# Designing a minibinder against the RepL domain-containing plasmid replication protein

Target, from Pseudomonadota: MAVLKNKLKQLENGNYVDNSGNEIKATEFLNVLIPKKLKWTRGDYIVGLQESFIQLSKLGLTGEQWNVLTYLIGKTDFENYIHITQKEISEHLGIKQQNVSKALKVLVDKEVIKKLKQGTSNYYLFNPEIIYKGNSKNYDNVIDLFRE

Starting binder, 93 residues: SSEEIKKELKELMEKVAEIAKKADGKDLETKIELYKEIADLLDDFVDKLLEDPKNKEFIMDVVIMAGKLIGKVKEPELRIIVLNAIISIVFRH

A model of the two together, with the target as the first chain:
Amino acid sequence: MAVLKNKLKQLENGNYVDNSGNEIKATEFLNVLIPKKLKWTRGDYIVGLQESFIQLSKLGLTGEQWNVLTYLIGKTDFENYIHITQKEISEHLGIKQQNVSKALKVLVDKEVIKKLKQGTSNYYLFNPEIIYKGNSKNYDNVIDLFRE
Amino acid sequence: SSEEIKKELKELMEKVAEIAKKADGKDLETKIELYKEIADLLDDFVDKLLEDPKNKEFIMDVVIMAGKLIGKVKEPELRIIVLNAIISIVFRH
């Protein structure tokens, strides 16, 4: 399932436009995902779509798969990189590693995360159309990396 | 101290579970308001916890607890409330 098919373009006024030409106010977009105590420094901010977030909440995941997803959210680093092992997830959540593997495969298949390789190691990228943690200048690059 | 924080985490877990149980059997609007109370408890706990920055190591304990709650909830509206709280907590730290 392509959970996040809408591609948003940011306009010069700071608002967004979707694929159908509807203009979405920046305050509506950012208010969903801006924590009330978040400080904006050096262009860092959280970006996400309310619709993408609602679609995420409607996924048909098992309770264990939700546990894995929320752990991954907690481990998401700048530019959406997630550098953790299946063993680490298994140990911290108390979930059998084979079930962690199944959960990760489901999340990849649903395009919530993407599995990437660096040498012999695997890491993950969180879908930047759901949430984005990082510098706004890198947002399009992270989008492109996720879609490769 | 680490032991004091672990005790406070257990108390938070118990309060969250109490509110979640209180929501059982209620209409969706009532459940939403109760889950907003849960979200506020999580947020307030982390704010107090991080008055001492060395307590960052306990943020993931809060995330794990919230993830277990999300895993038990069937209503998407309730999941989004708790997910938003987790994202708010994690992304500001």
């Amino acid at each position: 399932m392509a959970v996040l098919k809408n591609k948003l373009k940011q306009l010069e006024n700071g608002n967004y436009v979707d694929n159908s030409g509807n203009e979405i106010k920046a305050t509506e977009f950012l208010n969903v995902l801006i924590p009330k105590k978040l400080k904006w420094t050096r262009g860092d901010y959280i970006v996400g779509l309310q619709e993408s977030f609602i679609q995420l909440s409607k996924l048909g995941l098992t309770g264990e798969q939700w546990n894995v997803l929320t752990y991954l959210i907690g481990k998401t680093d700048f530019e959406n990189y997630i550098h953790i092992t299946q063993k680490e997830i298994s140990e911290h959540l108390g979930i059998k590693q084979q079930n962690v593997s199944k959960a990760l495969k489901v999340l990849v298949d649903k395009e919530v995360i993407k599995k990437l390789k660096q040498g012999t190691s695997n890491y993950y990228l969180f879908n930047p159309e759901i949430i984005y943690k990082g510098n706004s200048k890198n947002y399009d690059n992270v989008i492109d990396l996720f879609r490769e | 101290s680490s032991e004091e924080i672990k005790k406070e985490l257990k108390e938070l877990m118990e309060k969250v579970a109490e509110i979640a149980k209180k929501a059982d059997g209620k209409d969706l609007e009532t459940k939403i308001e109760l889950y907003k109370e849960i979200a506020d408890l999580l947020d307030d706990f982390v704010d107090k916890l991080l008055e001492d920055p060395k307590n960052k190591e306990f943020i993931m304990d809060v995330v794990i607890m919230a993830g277990k709650l999300i895993g038990k909830v069937k209503e998407p509206e309730l999941r989004i409330i708790v997910l938003n709280a987790i994202i708010s907590i994690v992304f500001r730290h």

The binder initially lay against target helices bearing Phe53, Trp66, Thr70 and Tyr71, and reached the loop residues Pro35, Ile131 and Lys133. All structures and outcomes here were predicted by computer, not measured. Each trial altered the parent, the best binder up to that point.

## 1. Position 91

Leucine in place of Phe91, on helix 4, increased predicted affinity. Phenylalanine had touched target Ile46, Ile131 and Lys133; leucine kept only Lys133. The binder shifted, bringing its Val63 against target Thr70 and Gly74, so the smaller side chain may have allowed better seating. This variant became the parent.

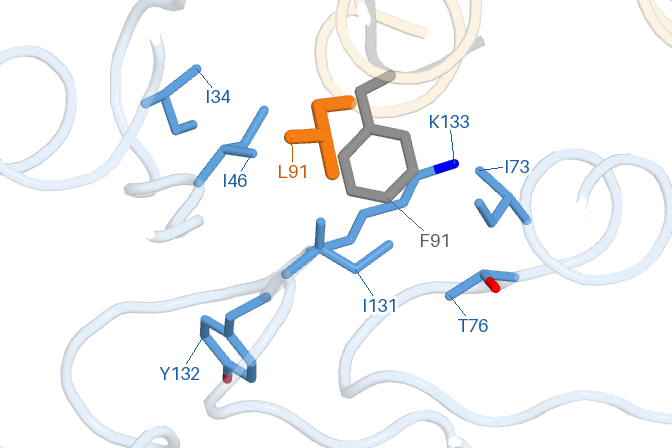
Leucine in place of Phe91 near target Ile46, Ile131 and Lys133, with the old side chain gray, the new orange and target residues blue. Throughout, dashed lines are the polar contacts of just the one model drawn; the text counts only contacts that most of the models share.

## 2. Positions 43, 63, 88 and 91

Glutamate in place of Asp43, leucine in place of Val63, glutamine in place of Ser88 and phenylalanine in place of Leu91 scored far below the parent. No reliable binding arrangement emerged. Every side chain grew, so crowding was plausible, but no single cause could be identified.

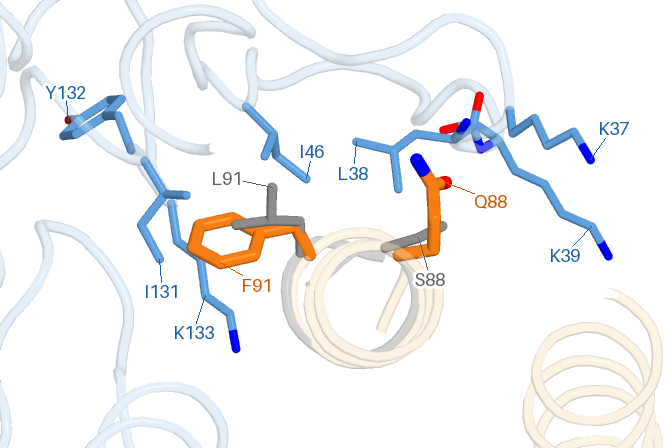
Phe91 and Gln88, overlaid on the parent's pose, near target Leu38, Lys39 and Lys133.

## 3. Positions 87 and 92

Valine in place of Ile87 with glutamine in place of Arg92 was expected to reduce affinity. Valine retained target Phe53, Ile73 and Ile131, and glutamine removed a positive charge beside target Lys39. Neither looked harmful locally, but the binder moved and its Val63 left target Thr70 and Gly74.

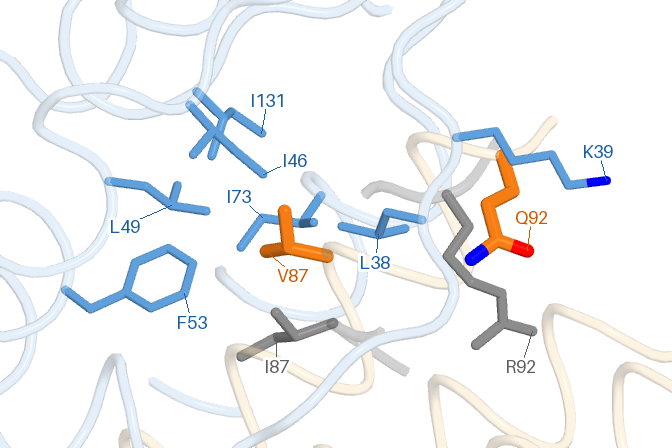
Val87 and Gln92 with target Lys39, Phe53, Ile73 and Ile131.

## 4. Positions 43, 67, 83 and 84

Predicted affinity fell sharply with tyrosine in place of Asp43, glutamine in place of Gly67, arginine in place of Leu83 and phenylalanine in place of Asn84. The complex could not be modelled with confidence. Gly67 and Leu83 had both grazed target Thr70, where longer polar side chains may not have fitted.

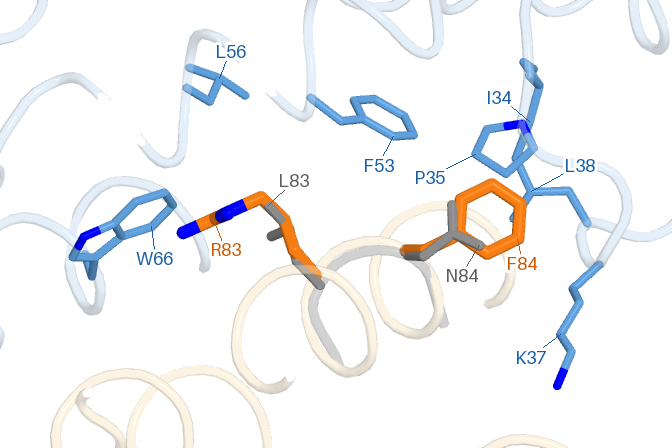
Phe84 and Arg83, overlaid on the parent's pose, near target Phe53, Leu56 and Trp66.

## 5. Positions 43, 47, 83 and 91

A variant with threonine in place of Asp43, leucine in place of Asp47, and glutamine in place of both Leu83 and Leu91 was far inferior by the score. Its placement was uncertain. It gave up Asp47's salt bridge to target Lys39 and made two hydrophobic positions polar; either could have mattered.

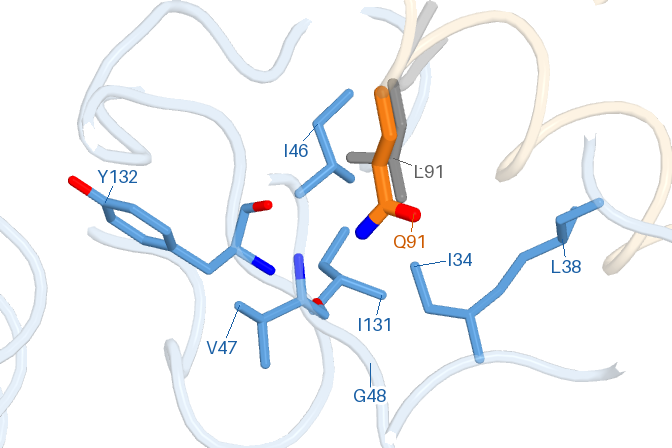
Gln91, overlaid on the parent's pose, near target Ile46, Ile131 and Tyr132.

## 6. Position 91

Tyrosine in place of Leu91 scored far below the parent. It added hydrogen bonds to the backbone of target Tyr132 and Lys133, but binder Val63 and Val90 both lost target Gly74. As with phenylalanine, an aromatic ring here seemed to seat the binder less well than leucine.

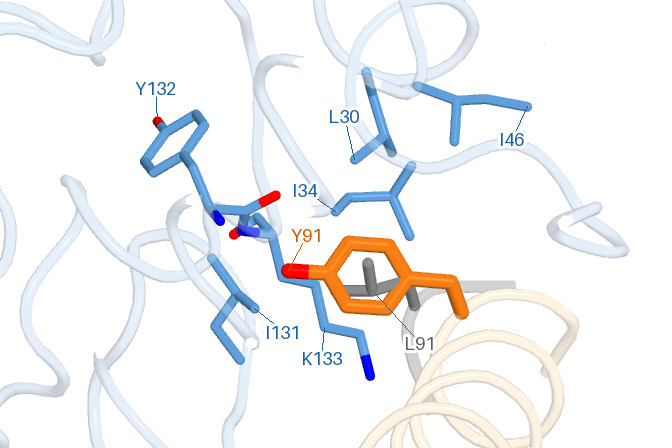
Tyrosine in place of Leu91 beside target Tyr132 and Lys133.

## 7. Positions 43 and 87

Leucine in place of both Asp43 and Ile87 decreased predicted affinity. Position 43 made no lasting contact either way. Leu87 kept target Phe53 and Ile131 but lost Ile73, suggesting that side-chain shape mattered in this hydrophobic patch.

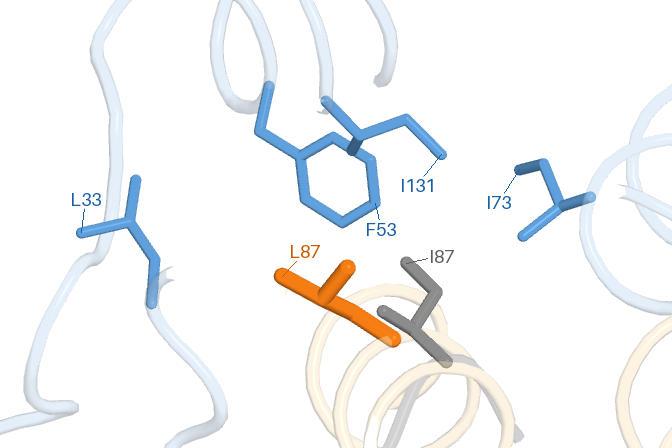
Leucine in place of Ile87 with target Phe53, Ile73 and Ile131.

## 8. Position 93

Asparagine in place of His93, the binder's last residue, was inferior by the score. Both only brushed target Lys133. The binder shifted, trading contacts elsewhere, but these did not clearly explain the result.

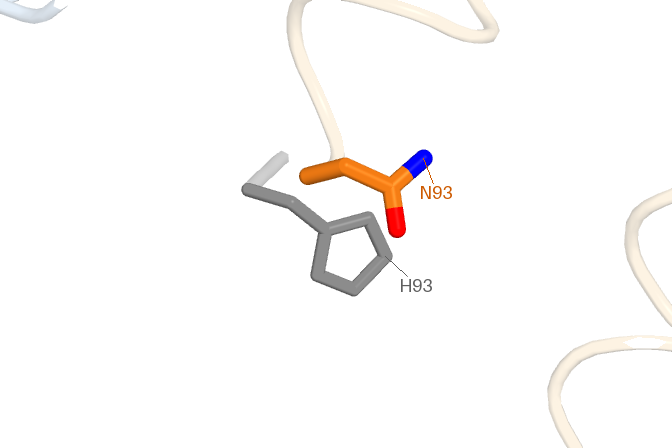
Asparagine in place of His93, with no target residue near enough to draw.

## 9. Positions 13, 36, 79 and 91

Lysine in place of Met13, glutamate in place of Lys36, tyrosine in place of Arg79 and phenylalanine in place of Leu91 were expected to reduce affinity greatly. No dependable pose was found. Arg79 had rested on target Trp66, and Phe91 reversed an earlier gain, but their effects were inseparable from the rest.

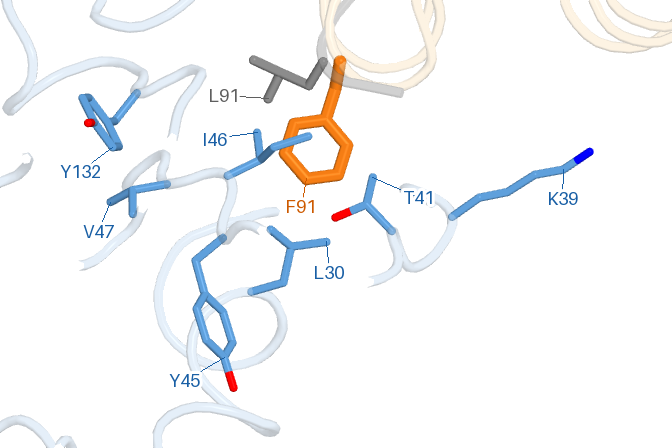
Phe91, overlaid on the parent's pose, near target Tyr45, Ile46 and Tyr132.

## 10. Positions 68, 70, 84 and 87

Arginine in place of Lys68, isoleucine in place of Asn84, and valine in place of both Ile70 and Ile87 scored above the parent. On helix 3, Arg68 hydrogen-bonded to the backbone of target Leu93, while Val70 kept target Trp66 and Thr70. On helix 4, Ile84 offered target Phe53 a nonpolar partner, and Val87 exchanged target Ile73 for Leu49.

The binder moved, bringing its Lys36, Ala39 and Glu77 to target Val32, Pro35 and Leu33, respectively. Its Val63 lost target Thr70 and Gly74, so those contacts were apparently dispensable. All four substitutions were carried forward, with none individually credited.

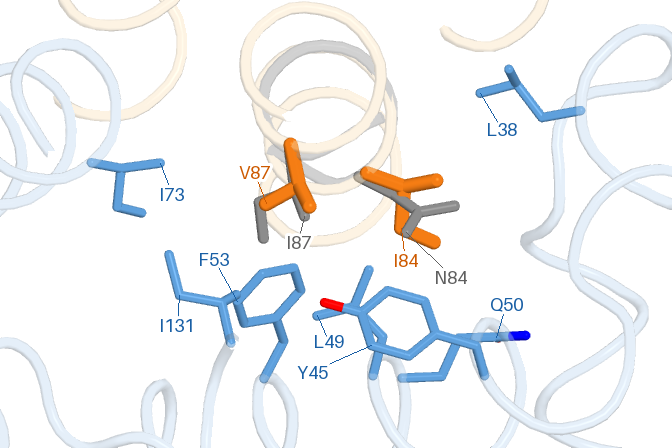
Ile84 and Val87 near target Leu49, Gln50 and Phe53, with the old binder overlaid on the new pose.

## 11. Position 70

Predicted affinity dropped steeply with glutamate in place of Val70, and no credible pose remained. Valine had lain against target Trp66 and Thr70. Burying a charge there would probably cost hydration that the site could not repay.

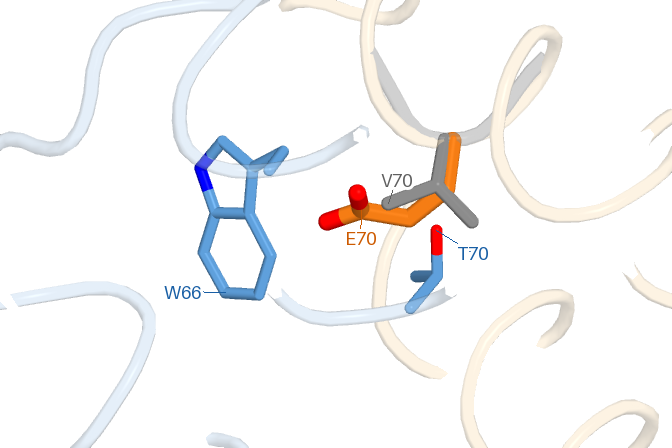
Glutamate in place of Val70, overlaid on the parent's pose, beside target Trp66 and Thr70.

## 12. Positions 36 and 68

Glutamate in place of both Lys36 and Arg68 was inferior by the score. Their hydrogen bonds, to the backbone of target Val32 and Leu93 respectively, disappeared. Lysine and arginine can donate to backbone carbonyls, whereas glutamate cannot, which probably contributed.

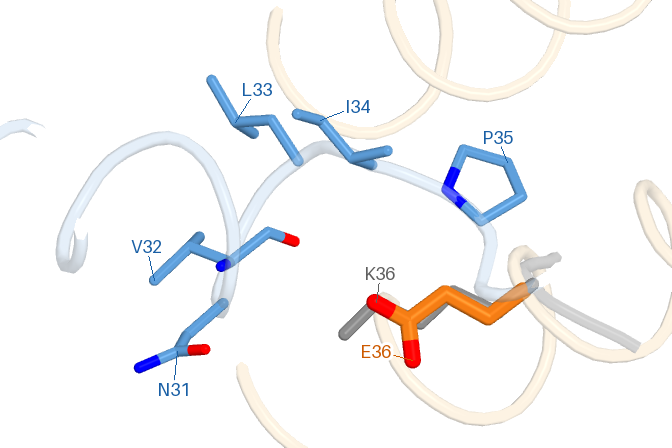
Glutamate in place of Lys36 near target Val32, Leu33 and Pro35.

## 13. Position 44

Asparagine in place of Asp44, on helix 2, left predicted affinity essentially unchanged. The salt bridge to target Lys37 was lost, suggesting that it contributed little. The parent was retained.

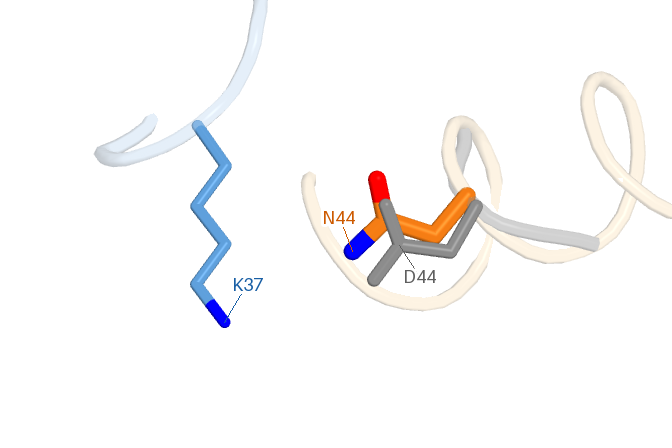
Asparagine in place of Asp44 beside target Lys37.

## 14. Positions 87 and 90

Leucine in place of Val87 with lysine in place of Val90 scored below the parent. Leu87 lost target Leu49. Lys90 hydrogen-bonded to the backbone of target Gly74 and Thr76, but gave up target Ile73 and brought positive charge near target Lys133, perhaps outweighing those bonds.

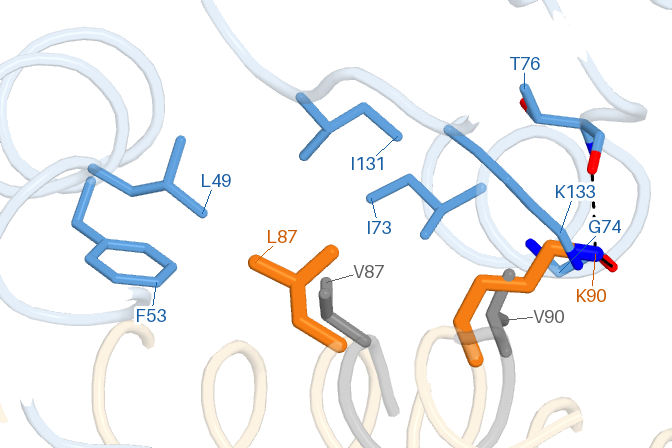
Lys90 and Leu87 with target Phe53, Gly74, Thr76 and Lys133.

## 15. Positions 90 and 93

Alanine in place of Val90 with asparagine in place of His93 was expected to enhance affinity. Alanine preserved the contact with target Ile73 and the backbone hydrogen bond to target Lys133. Asn93, previously unfavorable alone, now hydrogen-bonded to target Gly74 and Lys133. The smaller neighbor or the pose adopted in trial 10 may have allowed this. Both substitutions were kept.

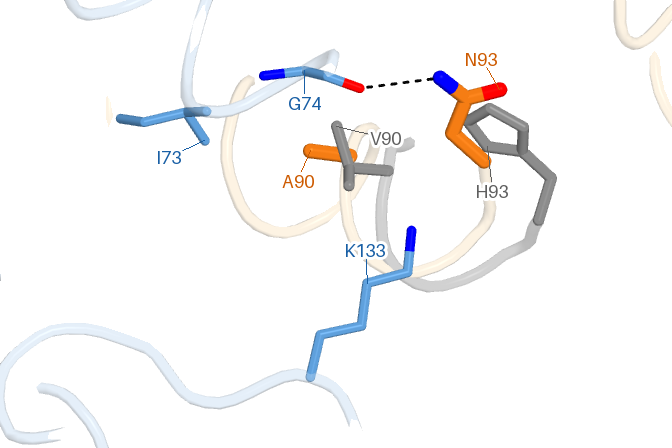
Ala90 and Asn93 with target Ile73, Gly74 and Lys133.

## 16. Positions 83 and 91

Glutamate in place of Leu83 with glutamine in place of Leu91 greatly decreased predicted affinity, leaving the pose unresolved. Leu83 had contacted target Phe53 and Trp66, and Leu91 target Tyr45 and Lys133. Polar replacements probably suited these largely aromatic surfaces poorly.

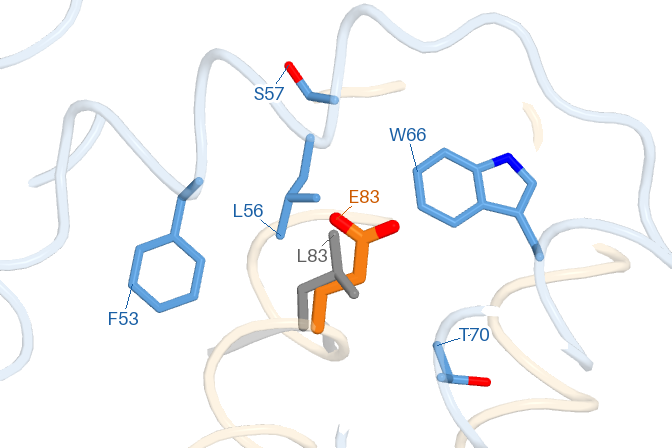
Glutamate in place of Leu83, overlaid on the parent's pose, near target Phe53 and Trp66.

## The final design and the target's preferences

The best design came from trial 15 and scored far above the start, with a confidently predicted interface.

Final sequence: SSEEIKKELKELMEKVAEIAKKADGKDLETKIELYKEIADLLDDFVDKLLEDPKNKEFIMDVVIMAGRLVGKVKEPELRIIVLIAIVSIALRN

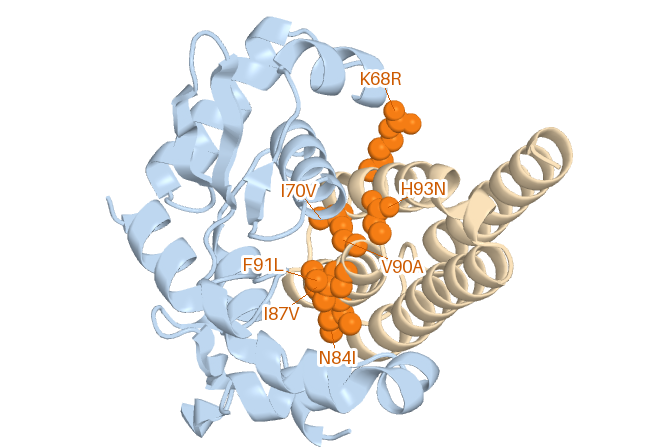
The final complex, target pale blue and binder pale orange, with side chains that differ from the start as orange spheres.

The predictions favored an aliphatic binder face: Ile80, Leu83, Ile84 and Val87 around target Phe53, Val70 against target Trp66 and Thr70, and Leu91 beside target Tyr45 and Lys133. Small Ala90 suited target Ile73. Around this core, they favored hydrogen-bond donors to the target backbone at binder positions 36, 68 and, in the final context, 93. Binder Asp44's charge appeared optional.

The clearest features to avoid were glutamate at binder position 70 and aromatic rings at 91. Polar residues at 83 or 91, leucine at 87 and lysine at 90 also accompanied lower predicted affinity, although only in combination with other substitutions.